Interviewer: The target is a bacterial ubiquitin-like domain-containing protein.

Target sequence: MLVPLYGFLKGDTLGLIVLVDDHQPVRDITASLQQAAAPRVPPASHASVYFKGKRLEPHLTVGQAGLEPLDRVDVVPEEGDGV

Starting minibinder: DEEADYYNKLIALTLLRIAERRGEEEVRRIVKEFQRIAEQGARKGMSPAEIARRLYEIALQLL

Modelled complex:
């Protein structure tokens, strides 16, 4: 099932529609939004999707995360290379 | 911006209807184009609400 989301990259004032499927992993939202912003913002190796102020696990599906069409998400690059 | 959020919700609903009629491949192409239009509009100083209204008008024409 298609899930169009309204996504914001951290620090940007421009929101973009991104298109995912409810069986796709949450990390695909990150990839889609970063690609759309790539001319202005280099993609980060690691970024998290936030929904209602909560970090979503990147391996969960869109459906498992409880995301629905029209939901807003924020993508926050994380430069935490873990160490 | 409440107005931008309103129109982006309408855009998302319209994209679901376009997918029903024309298939998912067409909607993927449309979304990429909408992303480019939004970026260009922001670079020209358009507000998020102006961008969202324009994209909604385009989405209705594609329906």
């Amino acid at each position: 099932m298609l899930v169009p989301l309204y996504g914001f990259l951290k620090g940007d004032t421009l929101g973009l529609i991104v298109l995912v499927d409810d069986h796709q992993p949450v990390r695909d939202i990150t990839a889609s939004l970063q690609q759309a912003a790539a001319p202005r913002v280099p993609p980060a190796s690691h970024a998290s999707v936030y929904f209602k102020g909560k970090r979503l696990e990147p391996h969960l599906t869109v459906g498992q995360a409880g995301l629905e069409p029209l939901d807003r998400v924020d993508v926050v690059p994380e430069e935490g290379d873990g160490v | 911006d409440e107005e931008a959020d309103y129109y982006n919700k309408l855009i998302a609903l319209t994209l679901l209807r376009i997918a029903e009629r024309r298939g998912e491949e067409e909607v993927r192409r449309i979304v990429k184009e909408f992303q480019r239009i939004a970026e260009q509009g922001a670079r020209k100083g358009m507000s998020p609400a102006e961008i969202a209204r324009r994209l909604y008008e385009i989405a209705l024409q594609l329906l």

Designer: All structures and outcomes here are computed, and none has been confirmed by experiment.

Interviewer: What does N8L, in the binder's first helix, do?

Designer: It gives a large predicted loss. Asn8 hydrogen-bonds to the target's Tyr6 and rests against that ring and Ile17. Leucine cannot make that bond, but the complex is not modelled reliably, so the cause is uncertain. The starting design remains the current lead.

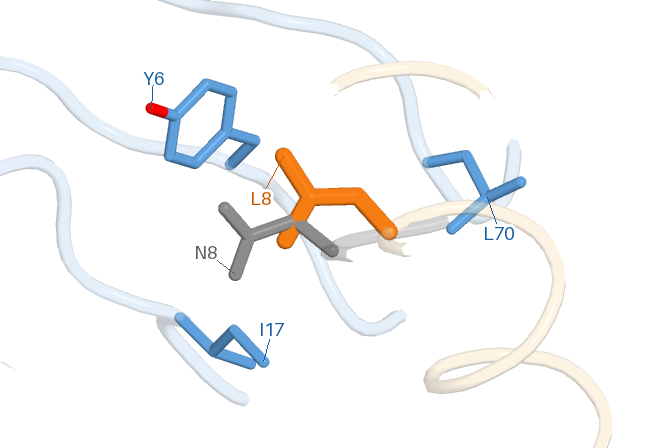
N8L is shown with the old side chain in gray, the new one in orange, and target Tyr6, Ile17 and Leu70 in blue. These views use one predicted model apiece and draw its polar contacts as dashes; the text goes by what most predictions agree on, which may be fewer bonds.

Interviewer: What about P48L, in the third helix?

Designer: The predicted effect is neutral. Pro48 only grazes target Thr13, whereas leucine lies against target Phe8 and Leu14. The added hydrophobic contact brings no evident benefit, so proline stays.

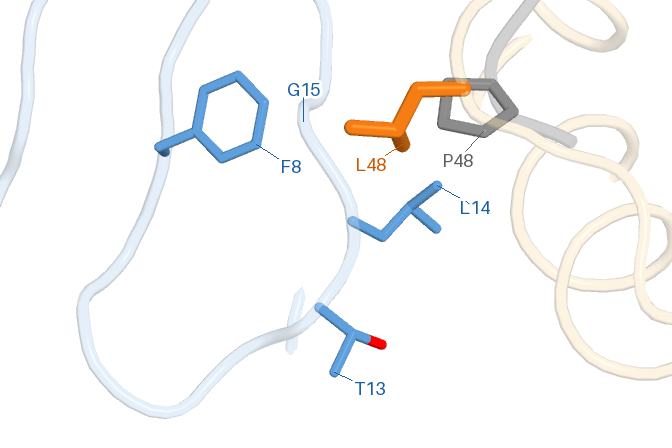
P48L appears with target Phe8, Thr13 and Leu14.

Interviewer: And A38L, in the second helix?

Designer: It is strongly disfavored by the calculation. Ala38 lightly touches target Leu14 and Leu16, and with leucine the binder has no dependable placement. There may be too little room for a larger side chain.

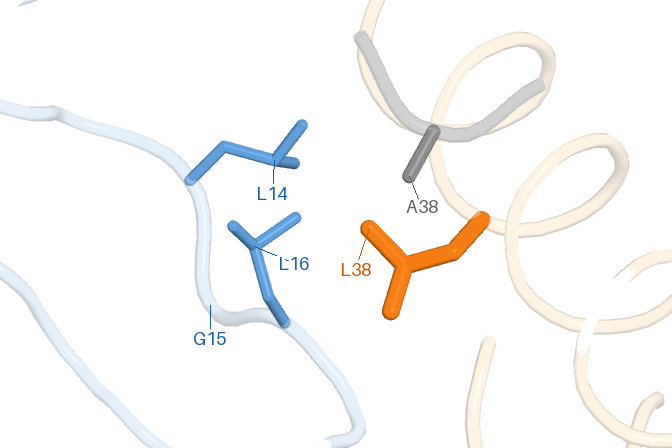
A38L is drawn beside target Leu14, Gly15 and Leu16.

Interviewer: How does N8F fare together with E24Y, in the second helix?

Designer: The pair is predicted to destabilize the complex greatly. It removes Asn8's hydrogen bond to target Tyr6 and replaces Glu24, which contacts target Leu2 near the similarly charged Asp21. The resulting arrangement is too uncertain to interpret, and neither substitution can be blamed alone.

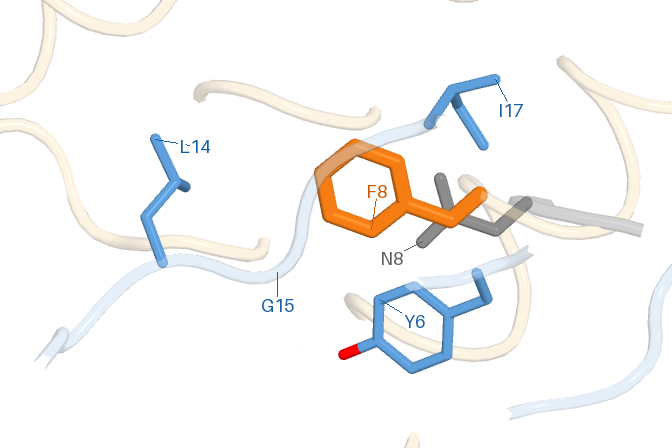
N8F is shown with target Tyr6, Leu14, Gly15 and Ile17.

Interviewer: What happens with D5E in the first helix and E39D in the second?

Designer: This design is a large predicted gain and becomes the current lead. Asp5 hardly reaches target Tyr6, but the longer glutamate lies against it and forms a salt bridge with target Arg72. The shorter Asp39 keeps the salt bridge to target Arg40 while shifting its packing from that arginine to Pro39. The new charge pair is a plausible explanation, though the two substitutions are not separated.

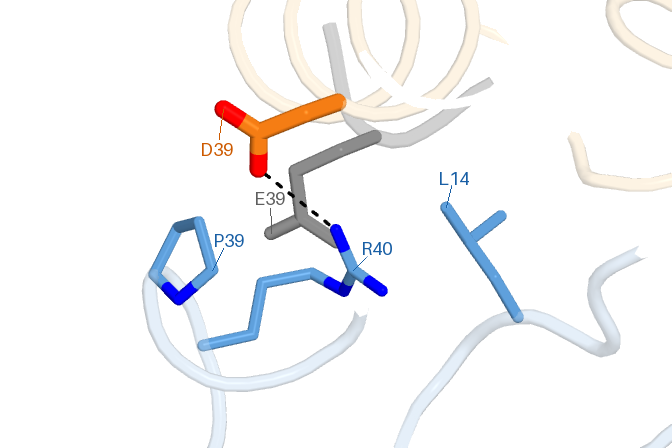
E39D appears with target Leu14, Pro39 and Arg40.

Interviewer: What about I11T with A12S, both in the first helix?

Designer: They are predicted to be harmless, but are not kept. Thr11 engages target Ile17 more than isoleucine does, while Ser12 retains alanine's contact with target Pro4 and loses Leu70. Target Ile17 also gains the binder's Leu15 as a partner and loses Val31. These exchanges may cancel.

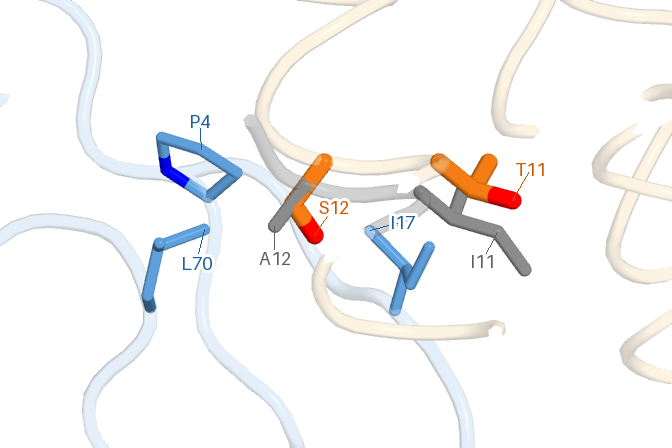
I11T and A12S are drawn with target Pro4, Ile17 and Leu70.

Interviewer: And K9R in the first helix with I51V in the third?

Designer: The calculation has no real preference, so the current lead stands. Either basic residue at position 9 just brushes target Leu70, and either branched one at 51 just brushes target Leu14. Both the chemistry and the contacts stay much the same.

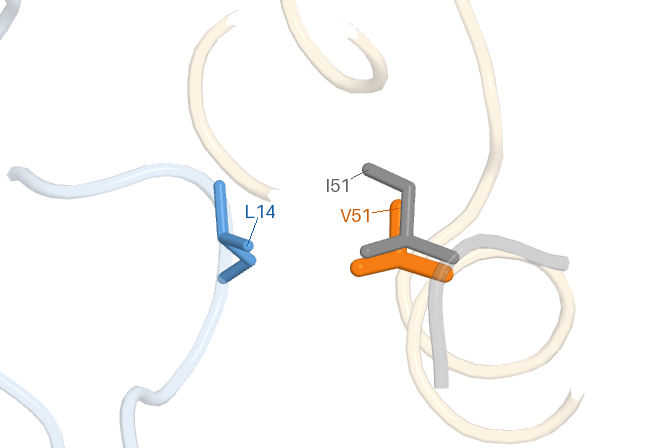
I51V is shown beside target Leu14.

Interviewer: What does R28K do in the second helix?

Designer: Little change is predicted, and arginine stays. Lysine preserves the charge but loosens the contact with target Leu19, which suggests that this contact contributes little.

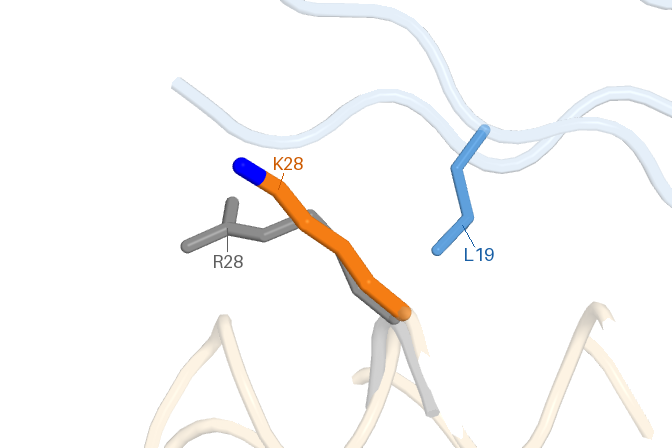
R28K appears beside target Leu19.

Interviewer: How about L13K in the first helix with Q35H in the second?

Designer: Together they are predicted to stabilize the complex, and both enter the current lead. Lys13, like leucine, only skims target Leu70. His35 preserves glutamine's hydrogen bond to the target's Ile17 backbone and its contact with Ala36, and adds target Leu16, although the binder's Val31 loses Ile17. A ring that can both pack and hydrogen-bond may suit this spot, but its contribution is not isolated.

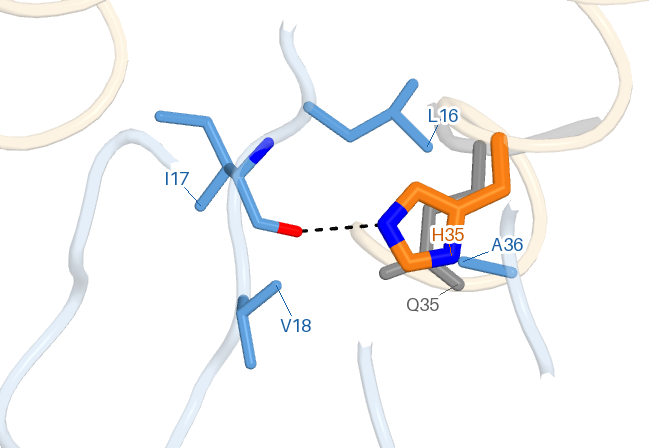
Q35H is drawn with target Leu16, Ile17 and Ala36.

Interviewer: What comes of A42Y, in the second helix?

Designer: There is neither a predicted gain nor a loss. Alanine contacts target Leu14, while tyrosine reaches Thr13 and Arg40 instead, and the binder's Asn8 picks up target Ile17. It looks like an even trade, and alanine stays.

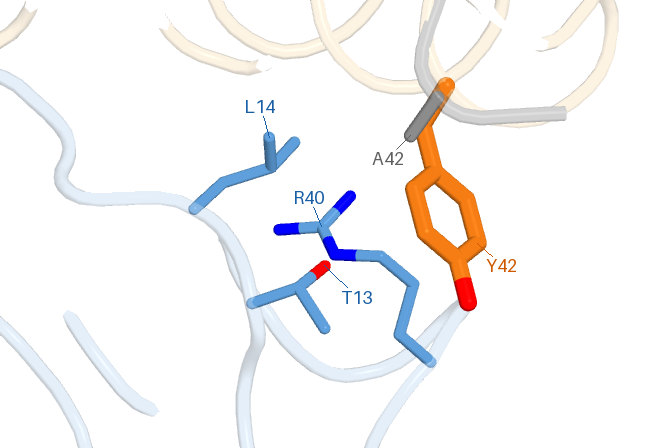
A42Y is shown with target Thr13, Leu14 and Arg40.

Interviewer: What does N8L do in the current lead?

Designer: It is predicted to be helpful and is carried forward. Here Asn8 touches target Tyr6 without a hydrogen bond, while leucine contacts Tyr6, Gly15 and Ile17. The binder's Glu5 also gains a hydrogen bond to Tyr6 and packing against target Phe8 and Arg72. The same substitution is a large predicted loss in the starting design. Perhaps leucine becomes useful once asparagine's bond is gone and Glu5 can supply one.

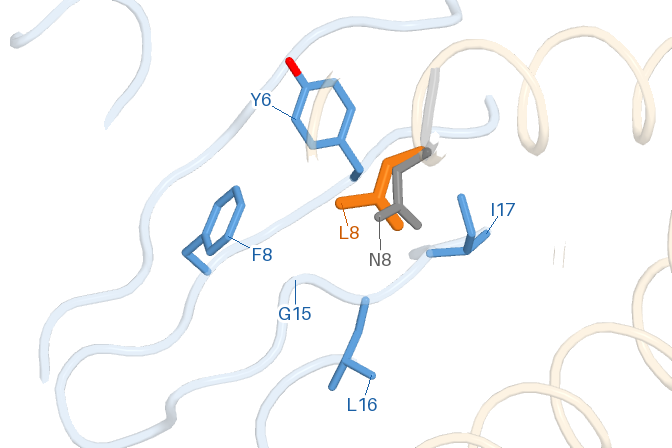
N8L appears with target Tyr6, Phe8, Gly15 and Ile17.

Interviewer: And A12W with K13W, in the first helix?

Designer: The predicted effect is strongly negative. Trp12 adds target Leu19 to alanine's contacts with Pro4 and Leu70, but Trp13 gives up lysine's contact with Leu70 and finds no lasting partner. The binder's Glu5 also loses its hydrogen bond to target Tyr6 and its packing against Phe8 and Arg72. The bulky rings may displace the helix.

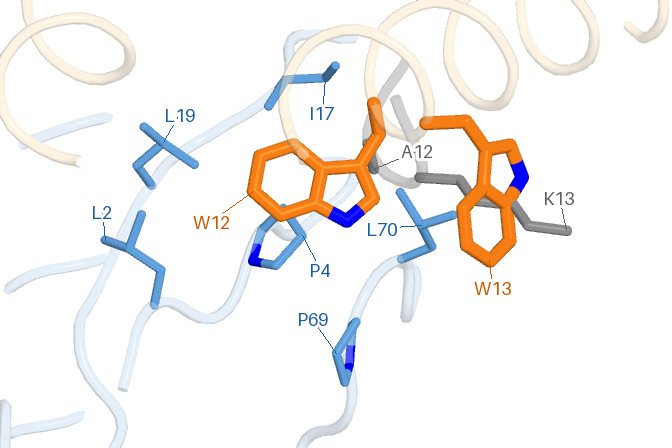
A12W and K13W are drawn with target Pro4, Leu19 and Leu70.

Interviewer: What about E5M with L16Q, in the same helix?

Designer: That design is a large predicted loss. Met5 still touches target Tyr6 and Phe8, but loses the Tyr6 hydrogen bond and all contact with Arg72. The binder's Leu16 covers target Pro4 and Pro69, whereas polar glutamine keeps only Pro4. Binder Ala12, Val31 and Ala42 also lose target Pro4, Ile17 and Leu14, respectively. Either substitution could contribute.

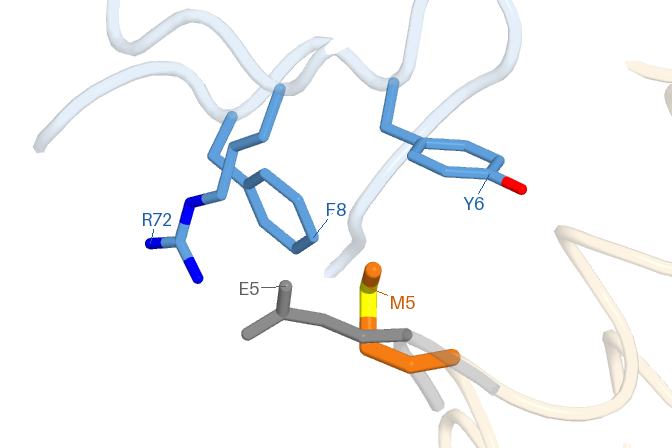
E5M is shown with target Tyr6, Phe8 and Arg72.

Interviewer: How does R28M fare, in the second helix?

Designer: It is predicted to be harmless, with no advantage that would change the current lead. Arginine and methionine both only graze target Leu19, so the positive charge appears dispensable.

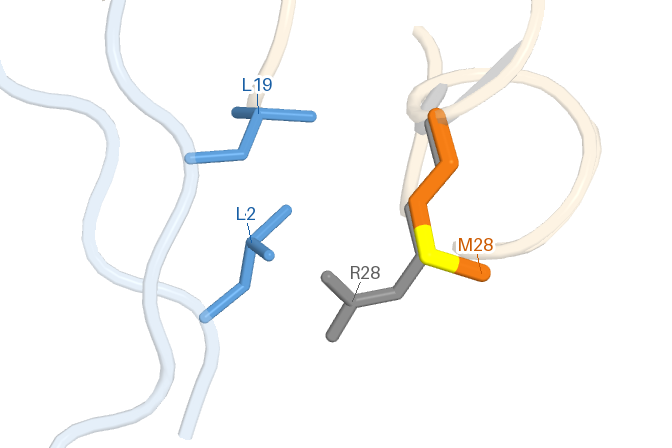
R28M appears with target Leu2 and Leu19.

Interviewer: And E5M alone?

Designer: It is predicted to be very harmful, even without L16Q. Methionine keeps the packing against target Tyr6 and Phe8 but cannot replace glutamate's hydrogen bond to Tyr6 or salt bridge to Arg72. The binder's Leu16 also slips off target Pro69. This site appears to need the carboxylate as well as the length.

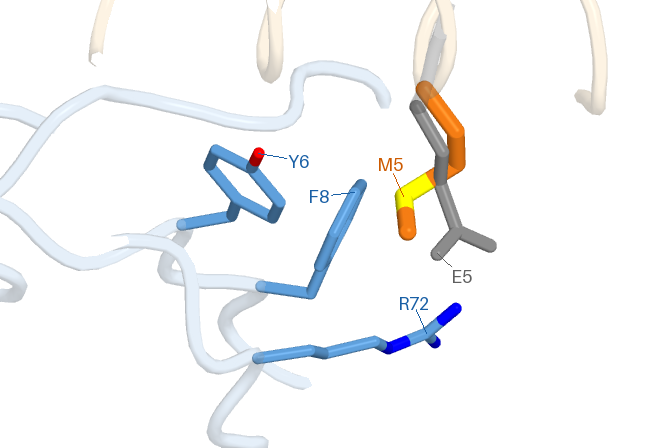
E5M is drawn beside target Tyr6, Phe8 and Arg72.

Interviewer: What happens with D39E and R43V, in the second helix?

Designer: The predicted effect is about nil, and neither is kept. Both acids contact target Pro39 and pair with Arg40. Valine drops Arg43's hydrogen bond to the Pro39 backbone, and the binder's Ala42 loses target Leu14, at no apparent net cost. This tolerance hints that D5E matters more than E39D in their joint predicted gain.

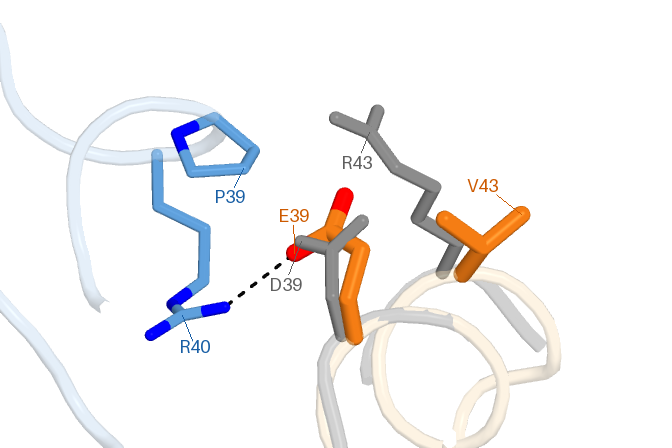
D39E and R43V are shown with target Pro39 and Arg40.

Interviewer: What about A38F in the second helix with I51L in the third?

Designer: They are heavily disfavored by the calculation. Phe38 presses against target Leu14 and Leu16, which alanine only brushes. However, Leu51 loosens isoleucine's contact with Leu14, and the binder's Leu8 loses target Ile17. Crowding at position 38 would fit both this design and A38L, though I51L may share the blame.

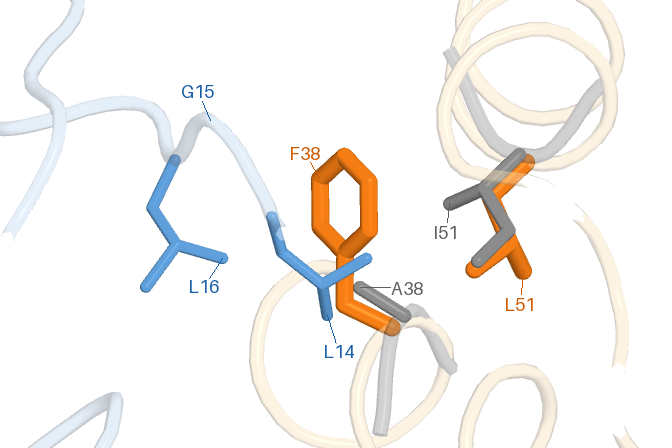
A38F and I51L appear with target Leu14, Gly15 and Leu16.

Interviewer: Which design is best overall?

Designer: The one carrying D5E, N8L, L13K, Q35H and E39D. It is a large predicted gain over the start, with a confidently modelled interface.

Final sequence: DEEAEYYLKLIAKTLLRIAERRGEEEVRRIVKEFHRIADQGARKGMSPAEIARRLYEIALQLL

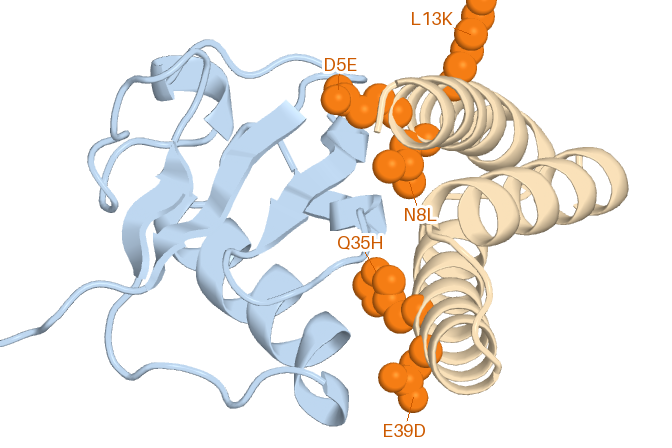
The whole final complex shows the target in pale blue, the binder in pale orange, and side chains that differ from the start as orange spheres.

Interviewer: What does this target want from a binder?

Designer: The predictions favor hydrophobic packing combined with well-placed polar groups. On the first helix, the clearest preference is Glu5, which reaches target Tyr6 and Arg72. Leu8 against target Tyr6 and Ile17 is favored too, but only in the later background that includes Glu5. Small Ala12 and hydrophobic Leu16 on the binder cover target Pro4, Pro69 and Leu70.

On the second helix, Val27 and Val31 meet target Leu19, His35 hydrogen-bonds to the target's Ile17 backbone, and either acid at position 39 pairs with target Arg40. The third helix rests on target Leu14. Binder positions 28, 42 and 48 tolerate the substitutions tried, with no predicted gain from extra contact.

The predictions argue against trading Glu5's charge for a hydrophobic side chain, enlarging Ala38, or placing tryptophans at 12 and 13 together.